# Shaping a minibinder against a Hint domain protein

The target is a Hint domain-containing protein from Defluviimonas.

Target sequence: MPSFTPGTFIATPTGERAIEDMRPGDRVITRDRGVQEVKWAGRRRFNHTELASAEHLGPVLISKGSLGNGLPERDMMVSPNHRLLVPGDRTVLKLEQHEALVAAKHLINSRTIRRVDALGGAYVHVVCSQGTMMMANGCWSESFQPADNNPNGLGNAQRNEVLEIFPELAAKAARRPGTFPSPTPRRGPQFLN

Starting minibinder: MKKKKYTDEEYERVKAEMERESGKPLIDLRNPDKYSARALREMIAAGRKRLGKRFEDFMENVQ

Predicted structure:
Amino acid sequence: MPSFTPGTFIATPTGERAIEDMRPGDRVITRDRGVQEVKWAGRRRFNHTELASAEHLGPVLISKGSLGNGLPERDMMVSPNHRLLVPGDRTVLKLEQHEALVAAKHLINSRTIRRVDALGGAYVHVVCSQGTMMMANGCWSESFQPADNNPNGLGNAQRNEVLEIFPELAAKAARRPGTFPSPTPRRGPQFLN
Amino acid sequence: MKKKKYTDEEYERVKAEMERESGKPLIDLRNPDKYSARALREMIAAGRKRLGKRFEDFMENVQ
């Protein structure tokens, strides 16, 4: 998944939780995969100098209500390739579908959805067992699974962005697709030993 | 300690049992796309208030 900034609230079975407070073992409501357990949670801070050298990672502000129907319920800042589920008639492409996944950079307008010049900040990311959608500030948004070869919606741009922000997830992507492995380290040694 | 999660059959059976006992529909966490964020919050809060620990146990075992 693309990354959120702190202060984003995620729908959970026990109510809303700030994403920066989520830990492995916590649970989230997902659109298509039932209630999923968080398997990994990470935060990466950026200062102004780092953002200046990586301008392509600068956050996009999506103002409260800017997507219609009172959504998002709060101002939300996300990485540029972060995809949100929006009605098709609100997309840049005017899709005929009732809804579509659209990257935040493609939602930019001149007023309420825009790149911000941040003096610093942080991105927070959580990973579940499978790629899915979780509800963030009332909007369905993609969640990245490192071992997933994009059967569940993330494209190369979204994957590359997450791995740039959180390089440690590349090591986790070497595991079997569709899961974060249990700590059973040596299935292969049955063959290789 | 991680609790055992419901199978599909267990989920439907327990949900139906709780709905019969309370006389009211429970939130369907396996098909949440039909709910707004407000509806999700309200139904979770109502289920907790109405069913207490039993609702908590149900929510812990949904997968």
């Amino acid at each position: 998944m693309p990354s959120f900034t702190p202060g984003t609230f995620i729908a959970t079975p026990t109510g809303e939780r700030a994403i920066e407070d989520m830990r492995p073992g916590d649970r989230v409501i997902t659109r298509d995969r039932g209630v999923q357990e968080v398997k990994w949670a990470g935060r990466r801070r950026f200062n102004h100098t780092e953002l200046a050298s990586a301008e392509h990672l600068g956050p996009v502000l999506i103002s409260k209500g800017s997507l219609g129907n009172g959504l998002p319920e709060r101002d939300m800042m996300v990485s540029p390739n972060h995809r949100l589920l929006v009605p098709g008639d609100r997309t840049v492409l005017k899709l005929e579908q009732h809804e579509a996944l659209v990257a935040a950079k493609h939602l930019i307008n001149s007023r309420t959805i825009r790149r911000v010049d941040a003096l610093g900040g942080a991105y927070v990311h959580v990973v579940c067992s499978q790629g899915t959608m979780m509800m963030a500030n009332g909007c369905w948004s993609e969640s990245f699974q490192p071992a997933d070869n994009n059967p569940n919606g993330l494209g190369n741009a979204q994957r590359n962005e997450v791995l740039e922000i959180f390089p440690e997830l590349a090591a986790k992507a070497a595991r079997r697709p569709g899961t974060f492995p249990s700590p059973t380290p040596r299935r292969g040694p049955q063959f290789l030993n | 300690m991680k609790k055992k999660k419901y199978t599909d059959e267990e989920y439907e059976r327990v949900k139906a049992e709780m709905e019969r006992e309370s006389g009211k529909p429970l939130i369907d966490l396996r098909n949440p796309d039909k709910y707004s964020a407000r509806a999700l919050r309200e139904m979770i809060a109502a289920g907790r208030k109405r069913l207490g620990k039993r609702f908590e146990d149900f929510m812990e075992n949904v997968q």

Every structure here is a model, and every outcome is computed from such models rather than measured.

## The contact with target Arg27

Q: Can K5R be regarded as beneficial for engaging the target?

A: Yes, it is predicted to be beneficial. Binder Lys5, in the N-terminal loop, sits near another positive charge, Arg27 on a target strand. Arginine keeps that charge but also rests against Arg27. Flat guanidinium groups can stack despite their repulsion, which may explain the gain. This candidate becomes the incumbent, the design against which edits are made and judged.

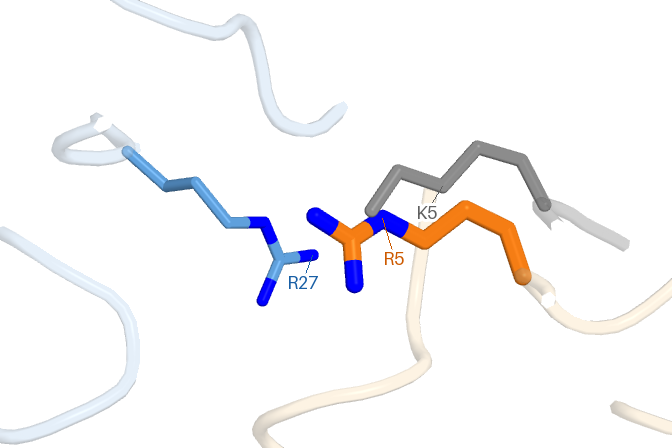
K5R beside target Arg27, with the old side chain gray, the new one orange and target residues blue. Only one of the repeated predictions is pictured each time, with dashes for its possible hydrogen bonds; the text counts only contacts that most of the models share.

## The central loop and helix 2

Q: In which direction does L29M shift affinity?

A: Downward; predicted affinity drops sharply. Leu29, in the binder's central loop, nestles against target Pro13, Ile29 and Val35. Methionine keeps only Ile29, and binder Pro32 loses target Trp140. Branched leucine seems to fit this nonpolar patch better with the loop as it stands, and it stays.

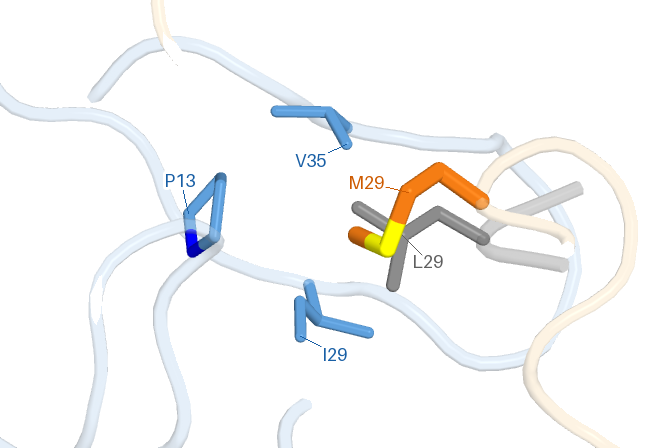
L29M with target Pro13, Ile29 and Val35.

Q: What's the verdict on I44A?

A: Neutral, with predicted binding about unchanged. Ile44, on binder helix 2, only grazes target Thr12, Pro13 and Gly15, while alanine settles against Thr14. Elsewhere, gains such as a salt bridge from binder Lys3 to target Glu37 accompany losses at target Arg27. The larger side chain appears dispensable, but the incumbent stands.

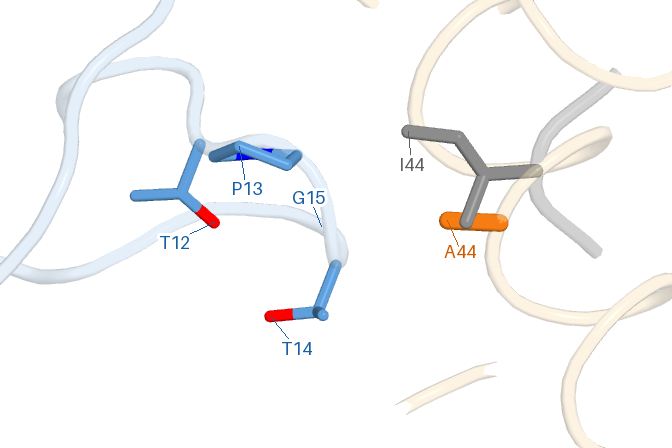
I44A with target Thr12, Pro13, Thr14 and Gly15.

Q: Can L29M + D33G be expected to help?

A: No, the pair is predicted to be inconsequential. Met29 again reaches only target Ile29, and binder Pro32 loses target Arg31 and Trp140. However, where binder Asp33 leaned on Arg31, glycine makes a backbone-to-backbone hydrogen bond with it. Since L29M alone is costly, D33G compensates, perhaps because glycine lets the loop bend into a bonding position. Neither edit is kept.

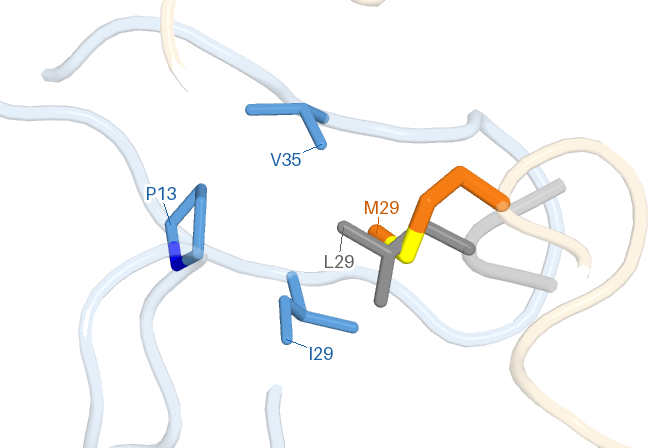
L29M with target Pro13, Ile29 and Val35.

## The binder's ends and helix 2

Q: Which way does E60G + V62A move affinity?

A: Downward; predicted affinity falls steeply. In the incumbent, Glu60 on helix 3 and Val62 in the tail both hydrogen-bond through the backbone with target Arg27. The candidate cannot be placed reliably, so its contacts are unknown. Glycine may loosen the helix end and alanine offers less nonpolar surface, but their effects cannot be separated.

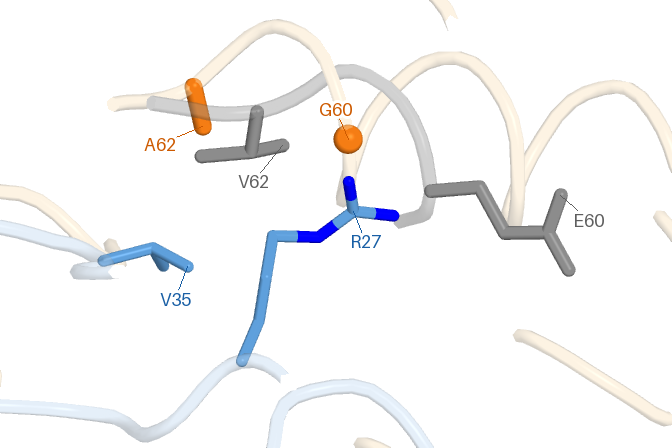
V62A and E60G with target Arg27 and Val35.

Q: How does R5V + R38L fare?

A: Unfavourably, with much weaker predicted binding. Valine is too short to mimic binder Arg5 against target Arg27, and leucine removes a positive charge from helix 2, where Arg38 skims target Glu73. No trustworthy arrangement emerges for the complex, and either edit could be responsible.

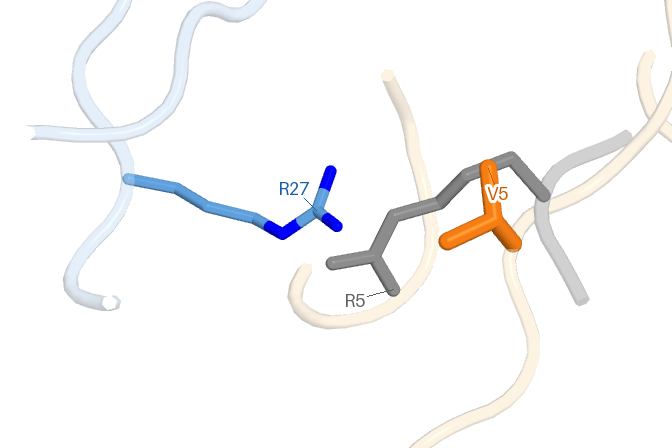
R5V beside target Arg27.

Q: Can R5E + M59L + Q63K be considered beneficial?

A: No, the combination is predicted to be strongly detrimental. Glutamate opposite target Arg27 looks attractive, but it replaces an arginine that already helps. Binder Met59, on helix 3, contacts target Pro13 and bonds through the backbone with Arg27, while terminal Gln63 is peripheral. The new binding geometry is too uncertain to single out a cause.

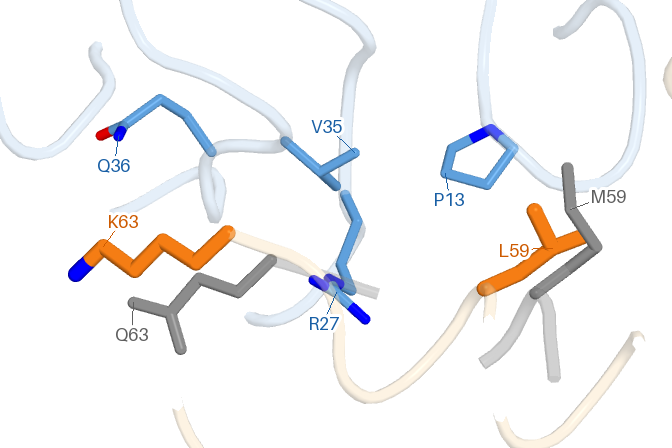
M59L and Q63K with target Pro13, Arg27, Val35 and Gln36.

Q: Where does R38S + E60P + V62A take affinity?

A: Downward, and the predicted drop is large. Binder Ser38 stays at the fringe of target Glu73, Pro60 lies against target Val35, and Ala62 makes only glancing contacts. Binder positions 5, 59, 60 and 62 all give up their interactions with target Arg27. That collective loss plausibly matters, as may the missing charge at 38. The incumbent survives all these combinations.

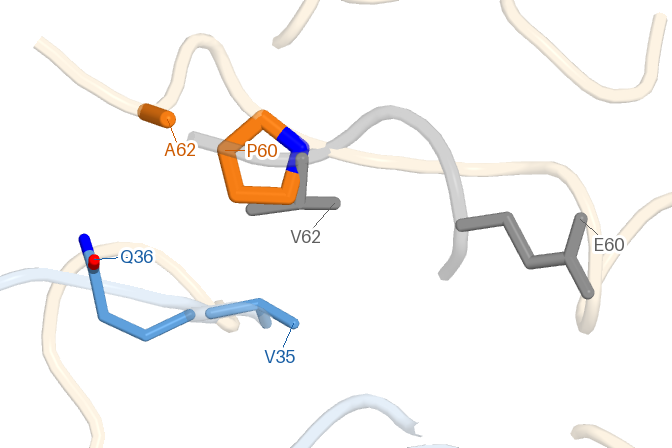
V62A and E60P with target Val35 and Gln36, the old binder laid onto the new pose.

## Around target Arg31, Val35 and Arg27

Q: What's the verdict on D33M + R38H?

A: Unfavourable: modelled binding weakens. Binder Met33 leans on target Arg31 as aspartate did, and His38 remains marginal to target Glu73. Binder Ala37 even gains target Met135 and Gly138, so the contacts don't explain the decline. The charges removed at either position could matter, and both edits are dropped.

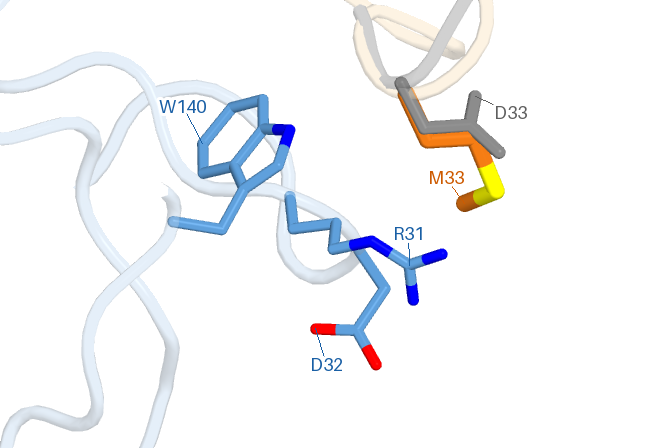
D33M with target Arg31, Asp32 and Trp140.

Q: Can L29A be regarded as an improvement?

A: No, it is predicted to be detrimental. Alanine gives up leucine's contacts with target Pro13 and Ile29 and scarcely reaches Val35. New contacts from binder Ala37 and Ile44 do not make up the difference. A methyl group probably leaves this nonpolar patch underfilled, so Leu29 stays.

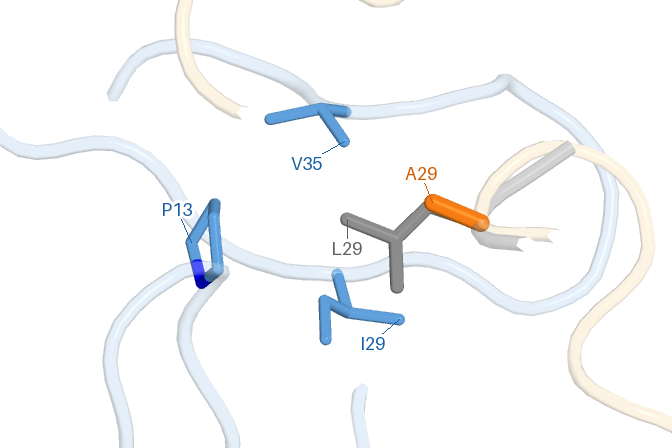
L29A with target Pro13, Ile29 and Val35.

Q: In which direction does R5Q shift affinity?

A: Downward; affinity is expected to drop. Glutamine removes the repulsion between binder position 5 and target Arg27, but finds no lasting contact of its own. With both lysine and glutamine trailing arginine, the close fit of the guanidinium group appears worth its electrostatic cost. Arg5 stays.

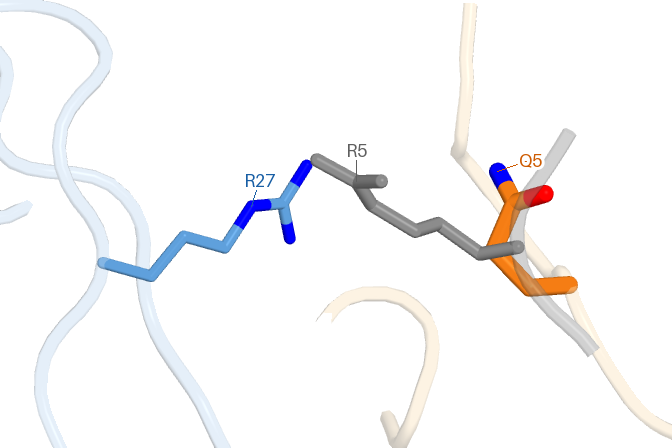
R5Q beside target Arg27.

## Helix 2 and its neighbours

Q: How does R5A + I44L + V62A come out?

A: Unfavourably, with far weaker computed binding. The alanines shorten two binder residues that engage target Arg27, while leucine reshapes a light contact near target Pro13. The model settles on no dependable placement. The result fits the other losses involving Arg5 and Val62 without isolating either, and the incumbent holds.

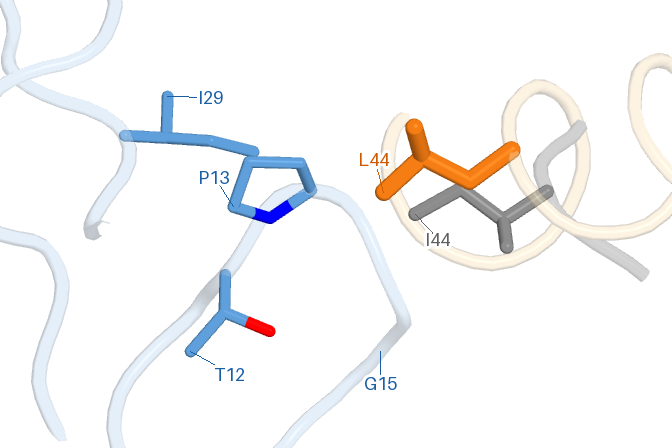
I44L with target Thr12, Pro13, Gly15 and Ile29.

Q: Can R41D be counted as beneficial?

A: No, it is predicted to be inconsequential. Arg41, on binder helix 2, forms salt bridges with target Glu16 and Glu73. Aspartate loses them and brings a negative charge near Glu16, yet still touches that residue and hydrogen-bonds to its backbone. The new bond may compensate, or the salt bridges may contribute little. Arg41 is retained.

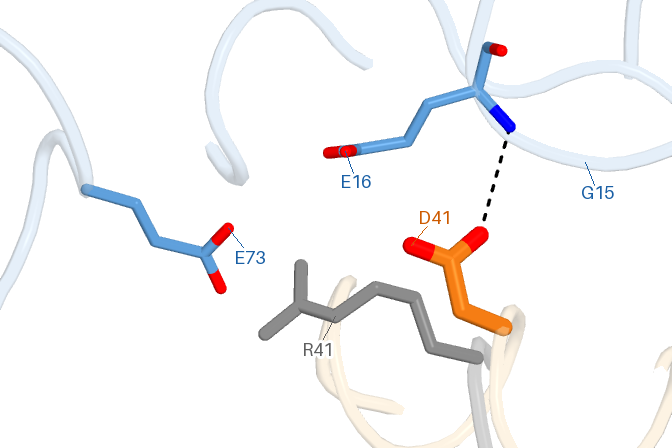
R41D with target Gly15, Glu16 and Glu73.

## The loop facing target Arg31 and Trp140

Q: Which way does L29M + P32A + D33G move affinity?

A: Upward; predicted affinity rises. Binder Met29 covers target Ile29 and Val35, though not Pro13. Ala32 gives up proline's packing with target Ile29 and Arg31 but keeps Trp140, and both Ala32 and Gly33 hydrogen-bond, backbone to backbone, with Arg31. Binder Ala37 also gains target Met135.

Because L29M + D33G is neutral, P32A makes the difference in this setting. Replacing proline frees a backbone NH and relaxes the loop, which may also let methionine fit better. All three edits enter the new incumbent.

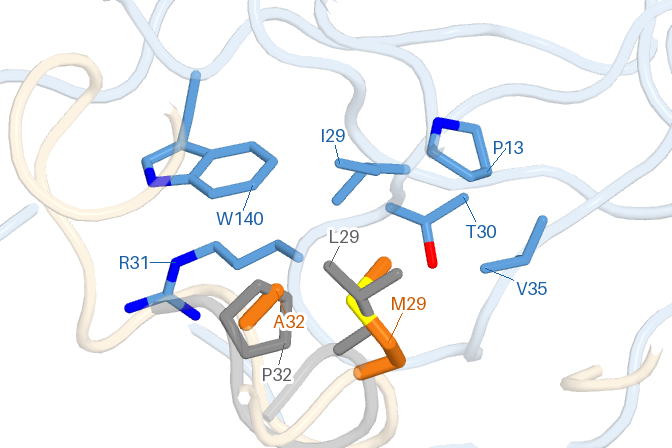
P32A and L29M with target Pro13, Ile29, Thr30, Arg31, Val35 and Trp140.

## The margins of the interface

Q: What's the verdict on E12D + I27V?

A: Favourable: predicted binding improves. Binder positions 12, on helix 1, and 27, in the central loop, have no persistent target contact before or after. Yet on helix 2, Ala37 gains target Gly138, Leu40 gains target Ile29, and Arg48 hydrogen-bonds to the backbone of target Pro13. The shorter side chains may let the binder settle differently, though neither can be credited alone. This candidate becomes the incumbent.

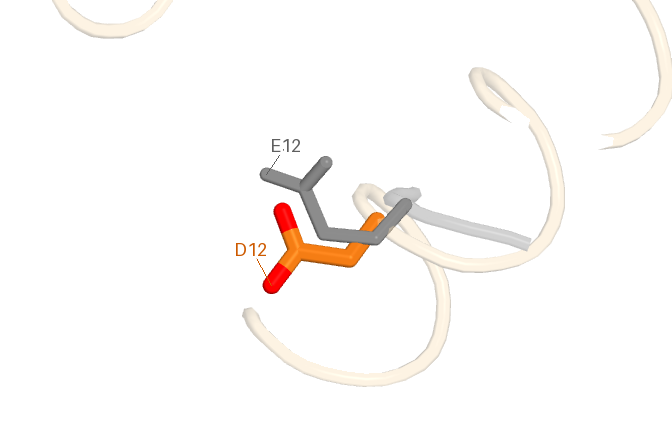
E12D, with no target residue close enough to be drawn.

Q: Can R38E be regarded as beneficial?

A: No, it is predicted to be highly detrimental. Both side chains merely brush target Glu73, but glutamate turns a likely attraction into repulsion. Binder Arg48 also shifts from target Pro13 to Thr14, and Met59 loses its backbone bond with target Arg27. Every candidate lacking Arg38 does worse, suggesting that its charge matters even with little direct contact. The edit is discarded.

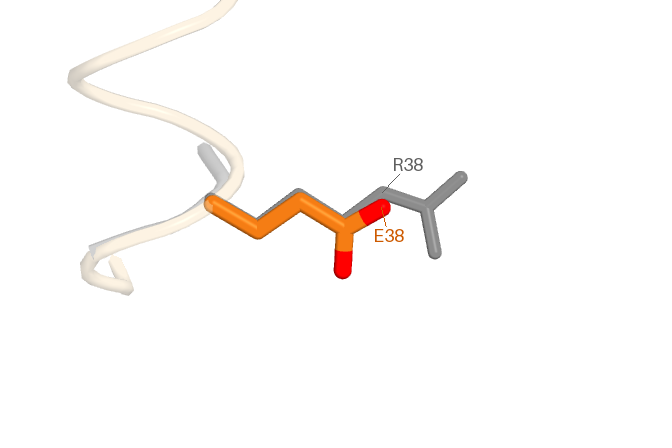
R38E, with no target residue close enough to be drawn.

## What this target wants from a binder

The best design carries K5R + E12D + I27V + L29M + P32A + D33G. It is predicted to bind far better than the start, with a confidently modelled interface.

Final minibinder: MKKKRYTDEEYDRVKAEMERESGKPLVDMRNAGKYSARALREMIAAGRKRLGKRFEDFMENVQ

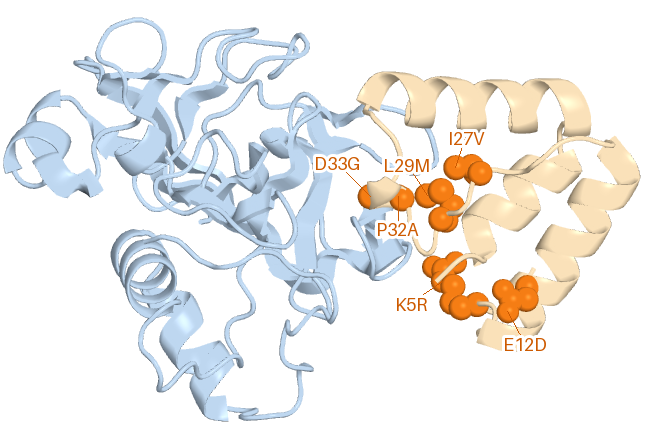
The final complex, with the target pale blue, the binder pale orange and side chains that differ from the start as orange spheres.

Around target Arg27, the predictions favor arginine at binder position 5 and an intact C-terminal segment, where Met59, Glu60 and Val62 make backbone hydrogen bonds. Met59 and Val62 also cover target Pro13 and Val35. Trimming this segment looks risky, although it is only tested in combinations.

Over target Ile29 and Val35, they favor a large nonpolar side chain at binder position 29. Leucine suits the original loop, while methionine works alongside Ala32 and Gly33, small residues whose backbones bond with target Arg31.

On helix 2, Ala37 and Leu40 meet target Met135 and Arg48 reaches the Pro13 backbone, though none of these is edited. Arg38 appears worth keeping near target Glu73, whereas position 41 tolerates aspartate and position 44 alanine. Away from the target, Asp12 and Val27 help as a pair.

The predictions argue against a negative charge at binder position 38, alanine at 29, methionine at 29 without the accompanying loop edits, and replacing Arg5 merely to relieve charge repulsion.